Side-chain replacements in a minibinder against a galectin

The site on this galectin from Otomorpha posed a problem of shape and polarity. It consisted mostly of β-strands, whose exposed backbone called for hydrogen-bond partners, while the side chains between them mixed hydrophobic and charged groups. All structures and outcomes described here were computational predictions, and none was measured in a laboratory.

Target sequence: MALRFEASCPDGLCPGWSIIVRGQPTSEANKFEINFLCDQDDRIAFHFNPRFTESDIVCNSFLANQWGQEERCTNFPFGTDEHFQIEIDSDDDNFHVYIDDTKIMQYKHRVKDLKTITKVQVVNDINISSVEITRKHFC

Starting binder sequence: PLLPIRLSIDGFTVIFEIDLSNKNSKKLKKEEEDAEVEVELEEVEEDADENLRKYRVRFGDHYMIVLINVQ

Modelled complex:
């Protein structure tokens, strides 16, 4: 695991927050992840995992020391040497994912106490060119 | 290369750039949108891991901790 970027806010990063990651895959990329993590434990509220080896985006949560049911998105809009923009927004019900301003998927919250989601990280086979983190309305 | 990071919270905006090619750089560059609000950006020295840079960003009553891999 190669941590590229992490931001944490003790007041929470969900709901009403947005992260925009601009970058491109590393050469011979296998996979990268954007993870939303909970406060003071090892839970992963939202694991967003593009996998180049499978041409698939795999999403899940890690709760009670185990992975839940995978949610897969076969619309894989990443090229091996192409820059991209990923935006992940949150509201009271879902994470919403846009890639290059196109809605790709949404993910219904499995962690219900949203205030405990306090950290976002970017991991593995991605070269980051910029990061924007914004609190929108109602935080 | 430089990594620009933009944080926007409650009308306060902080922009800073990190030099990913220079592990020993302590250079920080910030921008404020409200001159009446104090914004503090400081690098917090970390453990023995020279590949991670840790920053505390404070503005108004808010703060964030940012970790960046410089290699």
């Amino acid at each position: 695991m190669a941590l590229r970027f992490e931001a944490s806010c003790p007041d929470g990063l969900c709901p009403g927050w947005s992260i925009i990651v601009r970058g491109q895959p590393t050469s011979e990329a296998n996979k990268f992840e954007i993870n939303f993590l909970c406060d003071q434990d090892d839970r992963i509220a939202f694991h967003f995992n593009p996998r180049f080896t499978e041409s698939d985006i795999v999403c899940n949560s890690f709760l009670a020391n185990q992975w839940g049911q995978e949610e897969r998105c076969t619309n894989f809009p990443f090229g091996t040497d192409e820059h991209f923009q990923i935006e992940i927004d949150s509201d009271d019900d879902n994470f919403h994912v846009y890639i290059d301003d196109t809605k790709i998927m949404q993910y219904k919250h499995r962690v219900k106490d949203l205030k405990t989601i306090t950290k976002v990280q970017v991991v593995n086979d991605i070269n980051i060119s910029s990061v924007e983190i914004t609190r929108k309305h109602f935080c | 290369p430089l990594l620009p990071i933009r944080l926007s919270i409650d009308g306060f905006t902080v922009i800073f750039e990190i030099d990913l090619s220079n592990k020993n750089s302590k250079k920080l560059k910030k921008e404020e949108e409200d001159a009446e609000v104090e914004v503090e950006l400081e690098e917090v020295e970390e453990d023995a891991d020279e590949n991670l840079r840790k920053y505390r960003v404070r503005f108004g009553d808010h703060y964030m901790i940012v970790l960046i891999n410089v290699q």

In the 71-residue starting design, the first strand paired with target V131, I133 and R135, and the sixth with target R4, E6 and S8. Binder L3, I5, L7, I9, M64, V66 and I68 supplied much of the nonpolar contact. Each variant was made from, and compared with, the working design, meaning the best one up to that point. Replacements always refer to the binder.

(1) L2->F/S8->D/L52->D/L67->I was predicted to be very harmful, and no reliable complex emerged. Binder S8 had paired with target I133 and R135 and rested against T134, while binder L52 and L67 had touched target L3 and E6, respectively. Aspartate may have been too costly at these packed positions, but no single replacement could be blamed.

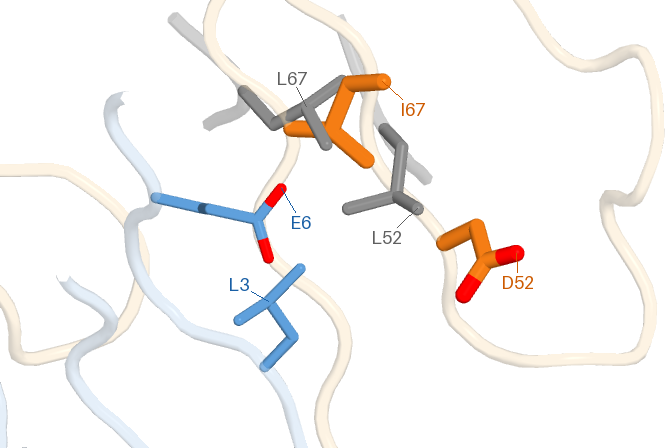
L67->I and L52->D near target L3 and E6, with the variant laid onto the earlier pose (old side chains gray, new ones orange, target residues blue). In every panel, a dashed line is a polar contact in that particular model; a bond that most other predictions lack is treated as absent in the text.

(2) Y63->F/M64->R ranked far worse and could not be placed on the target with confidence. Binder Y63 had lain against target P10, and M64 against target C9 and I133. Phenylalanine preserved the ring, so the likelier cause was arginine bringing a charge into a nonpolar patch.

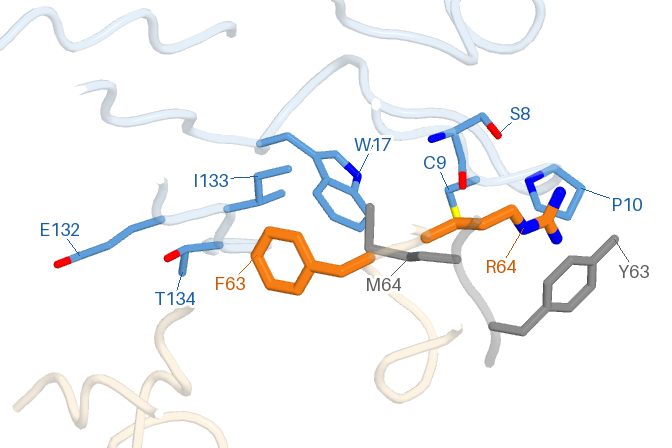
M64->R and Y63->F near target C9, P10, W17 and I133, with the variant laid onto the earlier pose.

(3) With P4->S/R6->Y/L52->V/I65->G, the modelled interaction became much weaker. Binder S4 added a backbone hydrogen bond to target S129, and Y6 and G65 retained their strand pairing. However, V52 no longer reached target L3, and binder L67 and I68 lost side-chain contact with target E6 and F5. Looser packing probably contributed, as may the removal of a positive charge beside target E132.

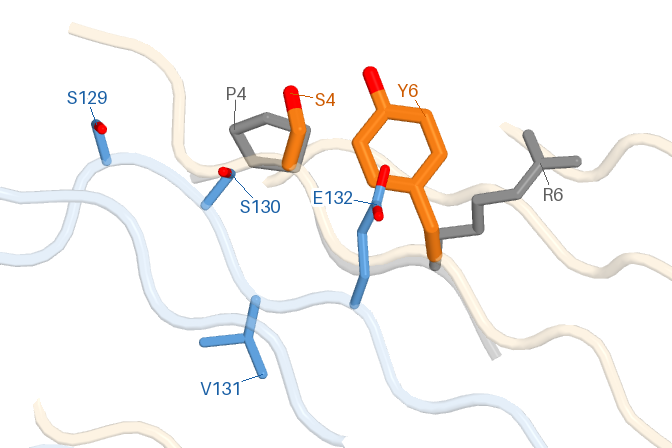
R6->Y and P4->S beside target S129, S130, V131 and E132.

(4) D10->E/H62->E/I65->A/L67->N was expected to be a much weaker binder. Binder E10 lost the salt bridge that D10 had made with target R135. Binder E62 formed one instead, but sat near the like-charged target D11. A65 and N67 kept their backbone bonds, and N67 traded packing against target E6 for a hydrogen bond. Charge repulsion and the loss of hydrophobic, strand-favoring side chains were both plausible costs.

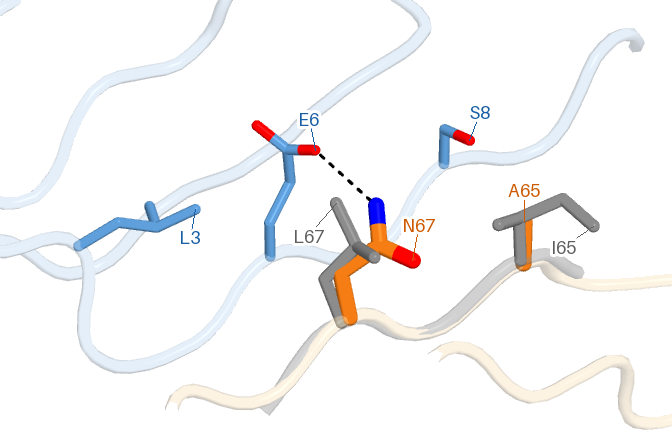
L67->N and I65->A beside target L3, E6 and S8.

(5) L3->Q/I5->L ranked far worse, leaving the binding position uncertain. Binder L3 had covered target I128, S129 and S130, and I5 had met target F5. A polar glutamine was probably a poor cover for I128, although the altered branching at position 5 may also have mattered.

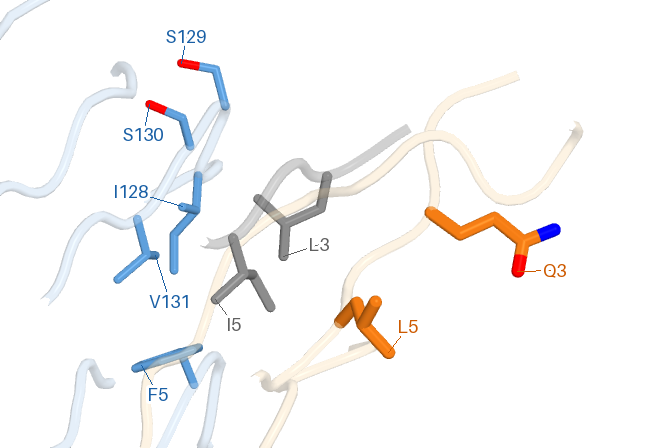
L3->Q and I5->L near target F5, I128, S129 and S130, with the variant laid onto the earlier pose.

(6) P4->R/I65->D was predicted to be helpful, and this variant became the working design. Unlike proline, arginine has a backbone NH, and binder R4 bonded to target S129 as well as V131, though proline's contact with S130 was lost. Binder D65 kept the backbone bond to target S8, while binder M64 and L67 gained contact with target A7 and L3. Longer strand pairing was a plausible source of the gain, but serine had made the same bond in variant 3 without rescuing it.

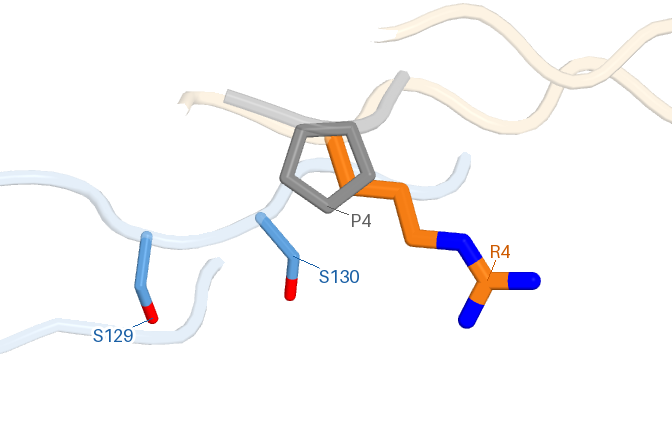
P4->R beside target S129 and S130.

(7) G11->V/M64->W/D65->E/V66->Y greatly weakened the modelled interaction. Binder W64 extended the methionine's contacts with target A7, W17 and I133 to include S8, C9 and L13, and Y66 touched target A7 as well as F5. Binder V11 stayed clear of the target and E65 stayed paired, but binder H62 lost a hydrogen bond to target D11. The large rings may have crowded the interface despite covering more of it.

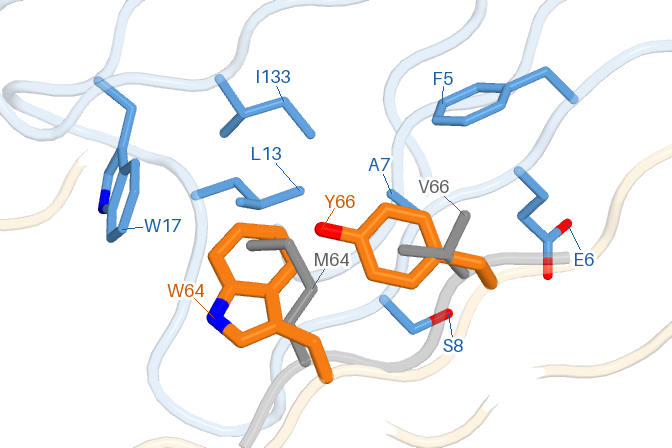
M64->W and V66->Y among target F5, A7, L13, W17 and I133.

(8) I9->L/D10->A/E33->P/D49->A was predicted to be harmless but no improvement, and was not kept. Binder L9 still met target W17 and also reached R135, whereas A10 gave up the salt bridge to R135 and most of the contact with target F138. Positions 33 and 49 were outside the interface. The salt bridge therefore appeared dispensable, at least in this combination.

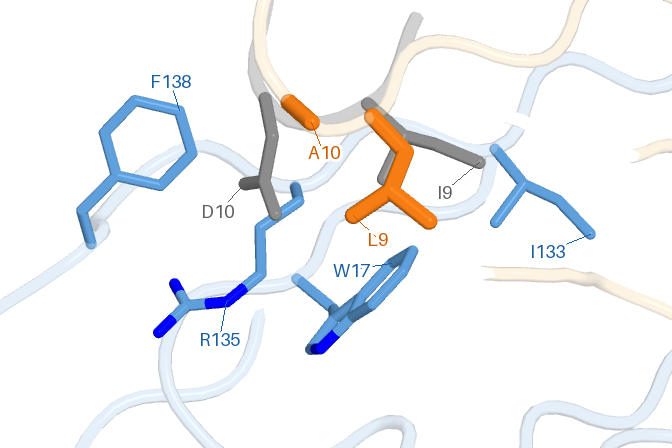
I9->L and D10->A near target W17, I133, R135 and F138.

(9) L41->V/N69->Q ranked about level with the working design, which was retained. Binder position 41 did not engage the target. Binder Q69 kept the backbone bond and packing with target R4, and exchanged a hydrogen bond to the backbone of target L3 for one to R4, apparently an even trade. Binder I5 also lost contact with target F5 without evident cost.

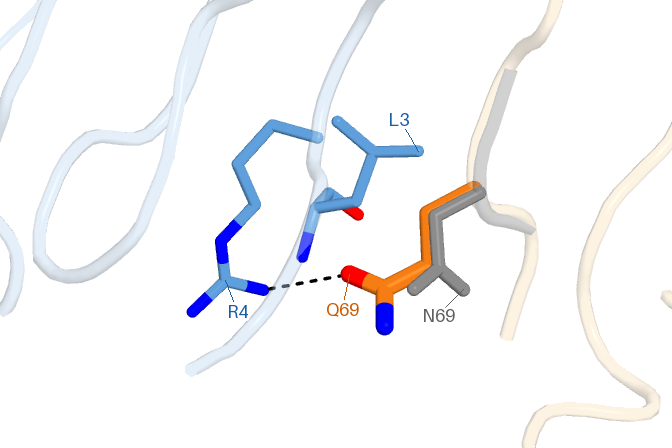
N69->Q beside target L3 and R4.

(10) D65->P/V66->G was predicted to be strongly harmful. Binder P65 still made a backbone bond to target S8, but G66 had no side chain to replace the valine against target F5. Binder H62, Y63 and M64 lost contacts with target D11, P10 and A7, respectively. Proline and glycine both favor β-strands poorly, and together they probably unsettled this stretch.

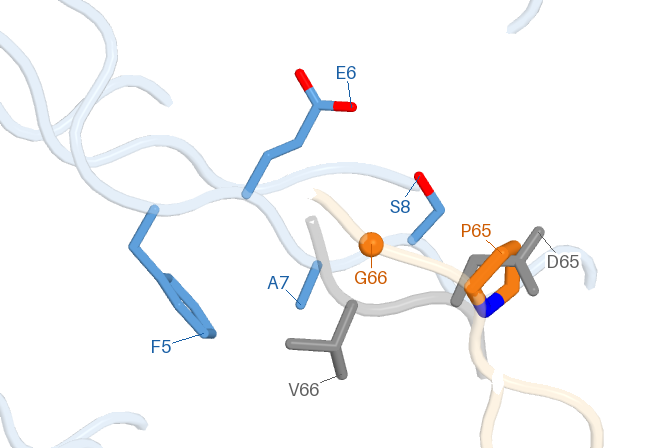
D65->P and V66->G opposite target F5, E6, A7 and S8.

(11) For I5->K/Y63->Q, the modelled interaction was far weaker. Binder K5 left target F5, and Q63 only grazed target P10. The binder shifted, so that its L3 came away from target I128, S129 and S130, and its F12 and T13 met I128 and S129 instead. A charge facing the aromatic F5 may have driven this rearrangement.

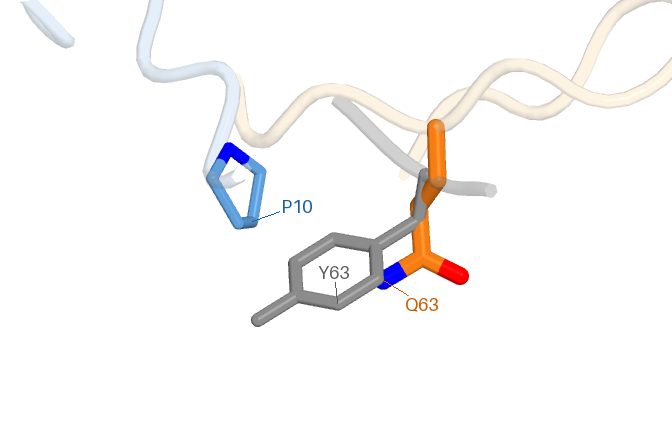
Y63->Q beside target P10.

(12) Y63->E/N69->Q left the ranking essentially unchanged and was not adopted. Binder E63 made only slight contact with target P10, and Q69 engaged target R4 as in variant 9. The tyrosine ring thus seemed unnecessary, which pointed toward the lysine as the main problem in variant 11.

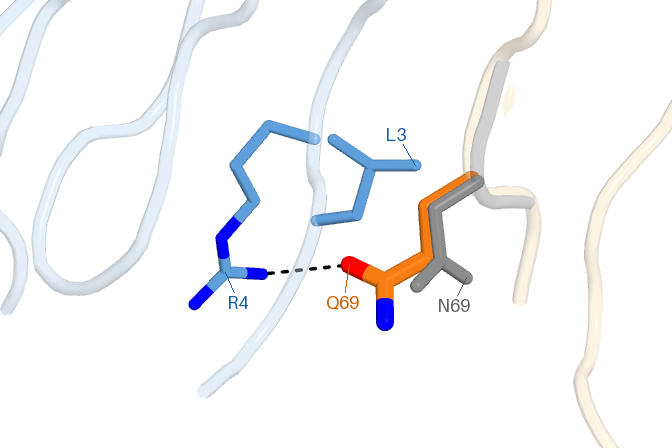
N69->Q next to target L3 and R4.

(13) Y63->I/N69->V was likewise predicted to be neutral, and the working design stood. Binder I63 also lay only lightly against target P10. Binder V69 replaced the hydrogen bond to target L3 with nonpolar contact and kept the backbone bond to target R4. A polar side chain did not appear to be required there.

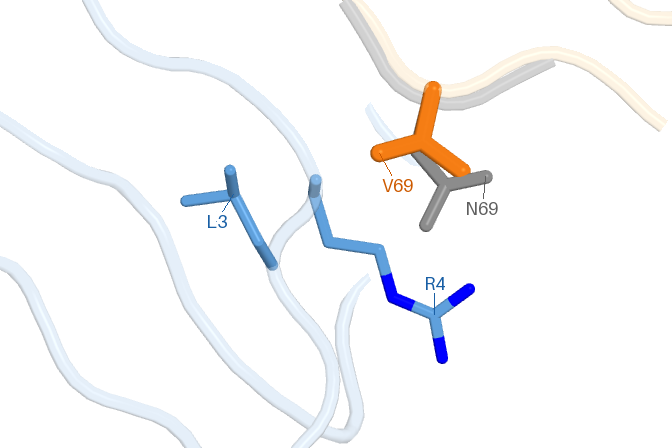
N69->V beside target L3 and R4.

(14) L2->A/L3->D/R6->W/L52->E ranked far below the working design. Binder D3 scarcely reached target I128, A2 and E52 lost their slight contacts, and W6 kept the arginine's pairing and contact with target E132. Binder R4 lost its bond to target S129, and binder I9 left target W17. A carboxylate in place of L3 may have released the end of the first strand, though the other replacements could have contributed.

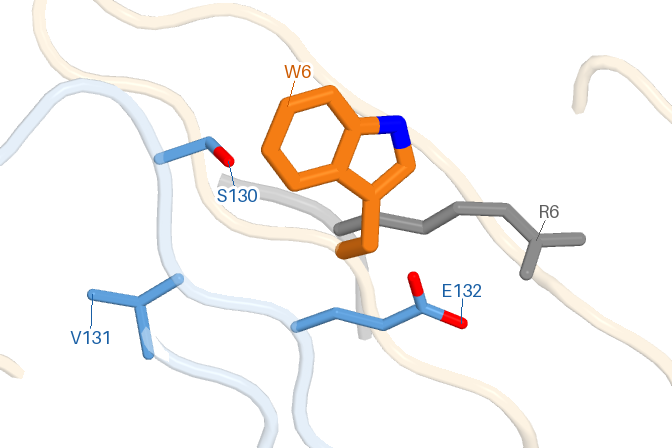
R6->W beside target S130, V131 and E132.

(15) D10->F/N69->D made little difference to the modelled interaction and was set aside. Binder F10 replaced the salt bridge with packing against target C9, D11 and R135, while binder D69 gained a salt bridge to target R4. Either the changes offset each other or neither ion pair mattered much.

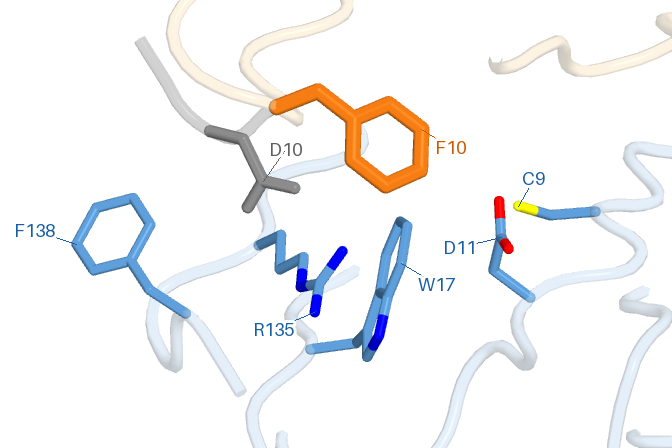
D10->F among target C9, D11, W17, R135 and F138.

(16) I5->V/H62->K/I68->V/N69->Q was expected to be a stronger binder and became the working design. Binder K62 turned the hydrogen bond with target D11 into a salt bridge, despite lying near the positive target R135. Binder V68 sat more firmly against target F5, while V5 drew back from it, and Q69 hydrogen-bonded to target R4. Because glutamine had brought no gain in variants 9 and 12, the improvement probably involved the lysine, the repacking around F5, or both.

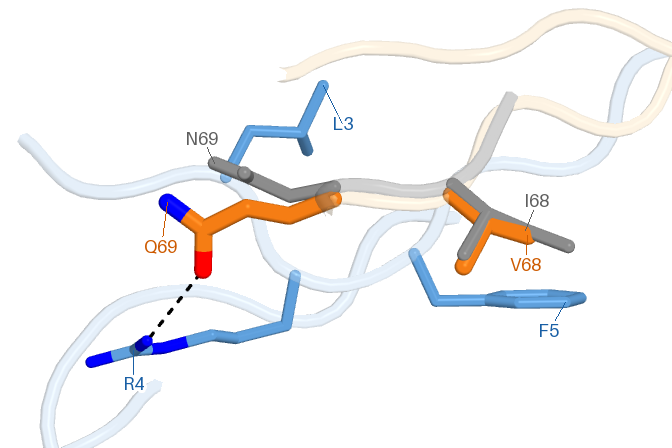
N69->Q and I68->V beside target L3, R4 and F5.

(17) S25->K/K26->E was predicted to be harmless, with no benefit, and was not carried forward. Both positions lay in a binder loop that made no lasting contact with the target before or after.

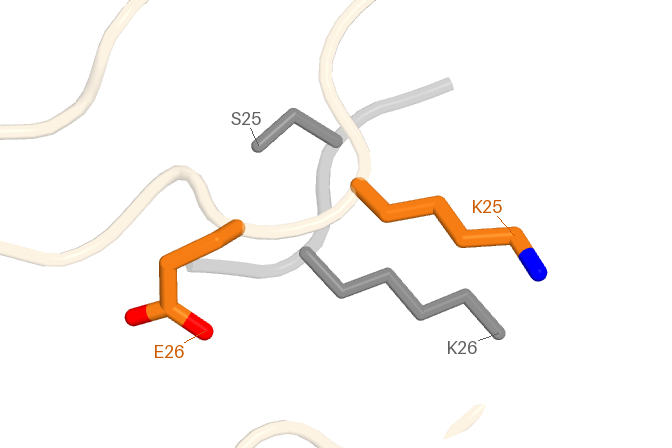
S25->K and K26->E, with no target residue close enough to be drawn.

(18) L3->V/I9->L/K62->E/Y63->Q ranked much worse. Binder V3 kept contact with target I128 but not with S129 or S130. Binder E62 gained a salt bridge to target R135 but put a negative charge next to target D11, as in variant 4. Binder L9 still met target W17, and Q63 largely withdrew from target P10. Since L9 and loss of the tyrosine had been tolerated before, the shorter valine and the charge reversal were the likelier causes.

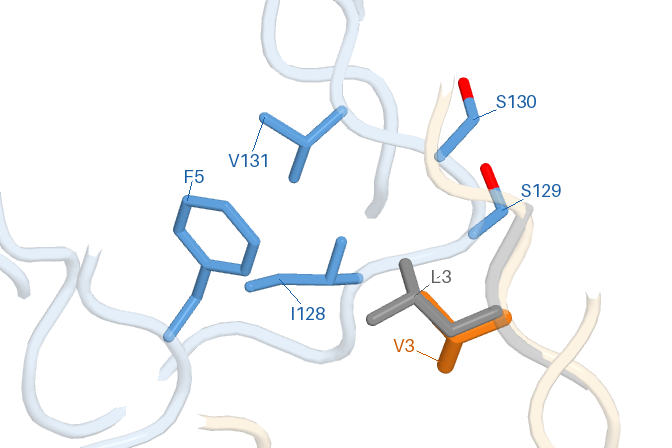
L3->V near target F5, I128, S129, S130 and V131.

The best design overall was variant 16, which ranked better than the start and had a confidently predicted interface. It carried P4->R/I65->D from variant 6 together with I5->V/H62->K/I68->V/N69->Q.

Final binder sequence: PLLRVRLSIDGFTVIFEIDLSNKNSKKLKKEEEDAEVEVELEEVEEDADENLRKYRVRFGDKYMDVLVQVQ

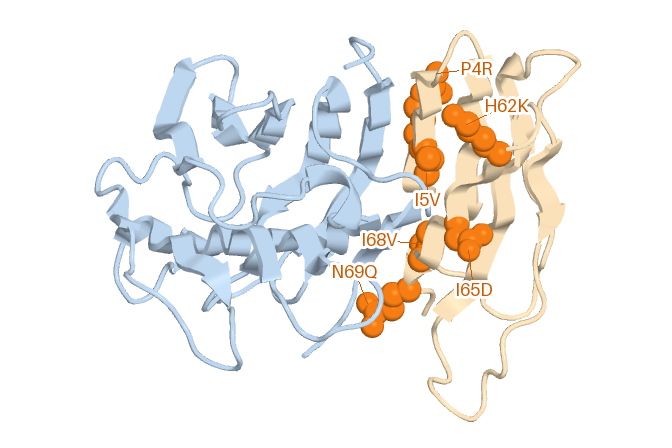
The final complex, with the target pale blue, the binder pale orange and side chains that differ from the start shown as orange spheres.

The predictions favored a binder that paired with both target strands: positions 4, 6 and 8 with target S129 to R135, and positions 65, 67 and 69 with target S8, E6 and R4. They also favored moderately sized hydrophobic side chains, with binder L3 over target I128, binder L7, I9 and M64 against target I133 and W17, binder V66 and V68 against target F5, and binder L52 against target L3. The best design had a backbone NH available at position 4, arginine at 6 beside target E132, and lysine at 62 beside target D11. Positions 10, 63 and 69 accepted varied chemistry.

The choices to avoid, all inferred from combined replacements, were polar or shorter side chains at binder positions 3 and 52, charge at 5 or 64, large rings at 6, 64 or 66, glutamate at 62, and glycine or proline within the sixth strand.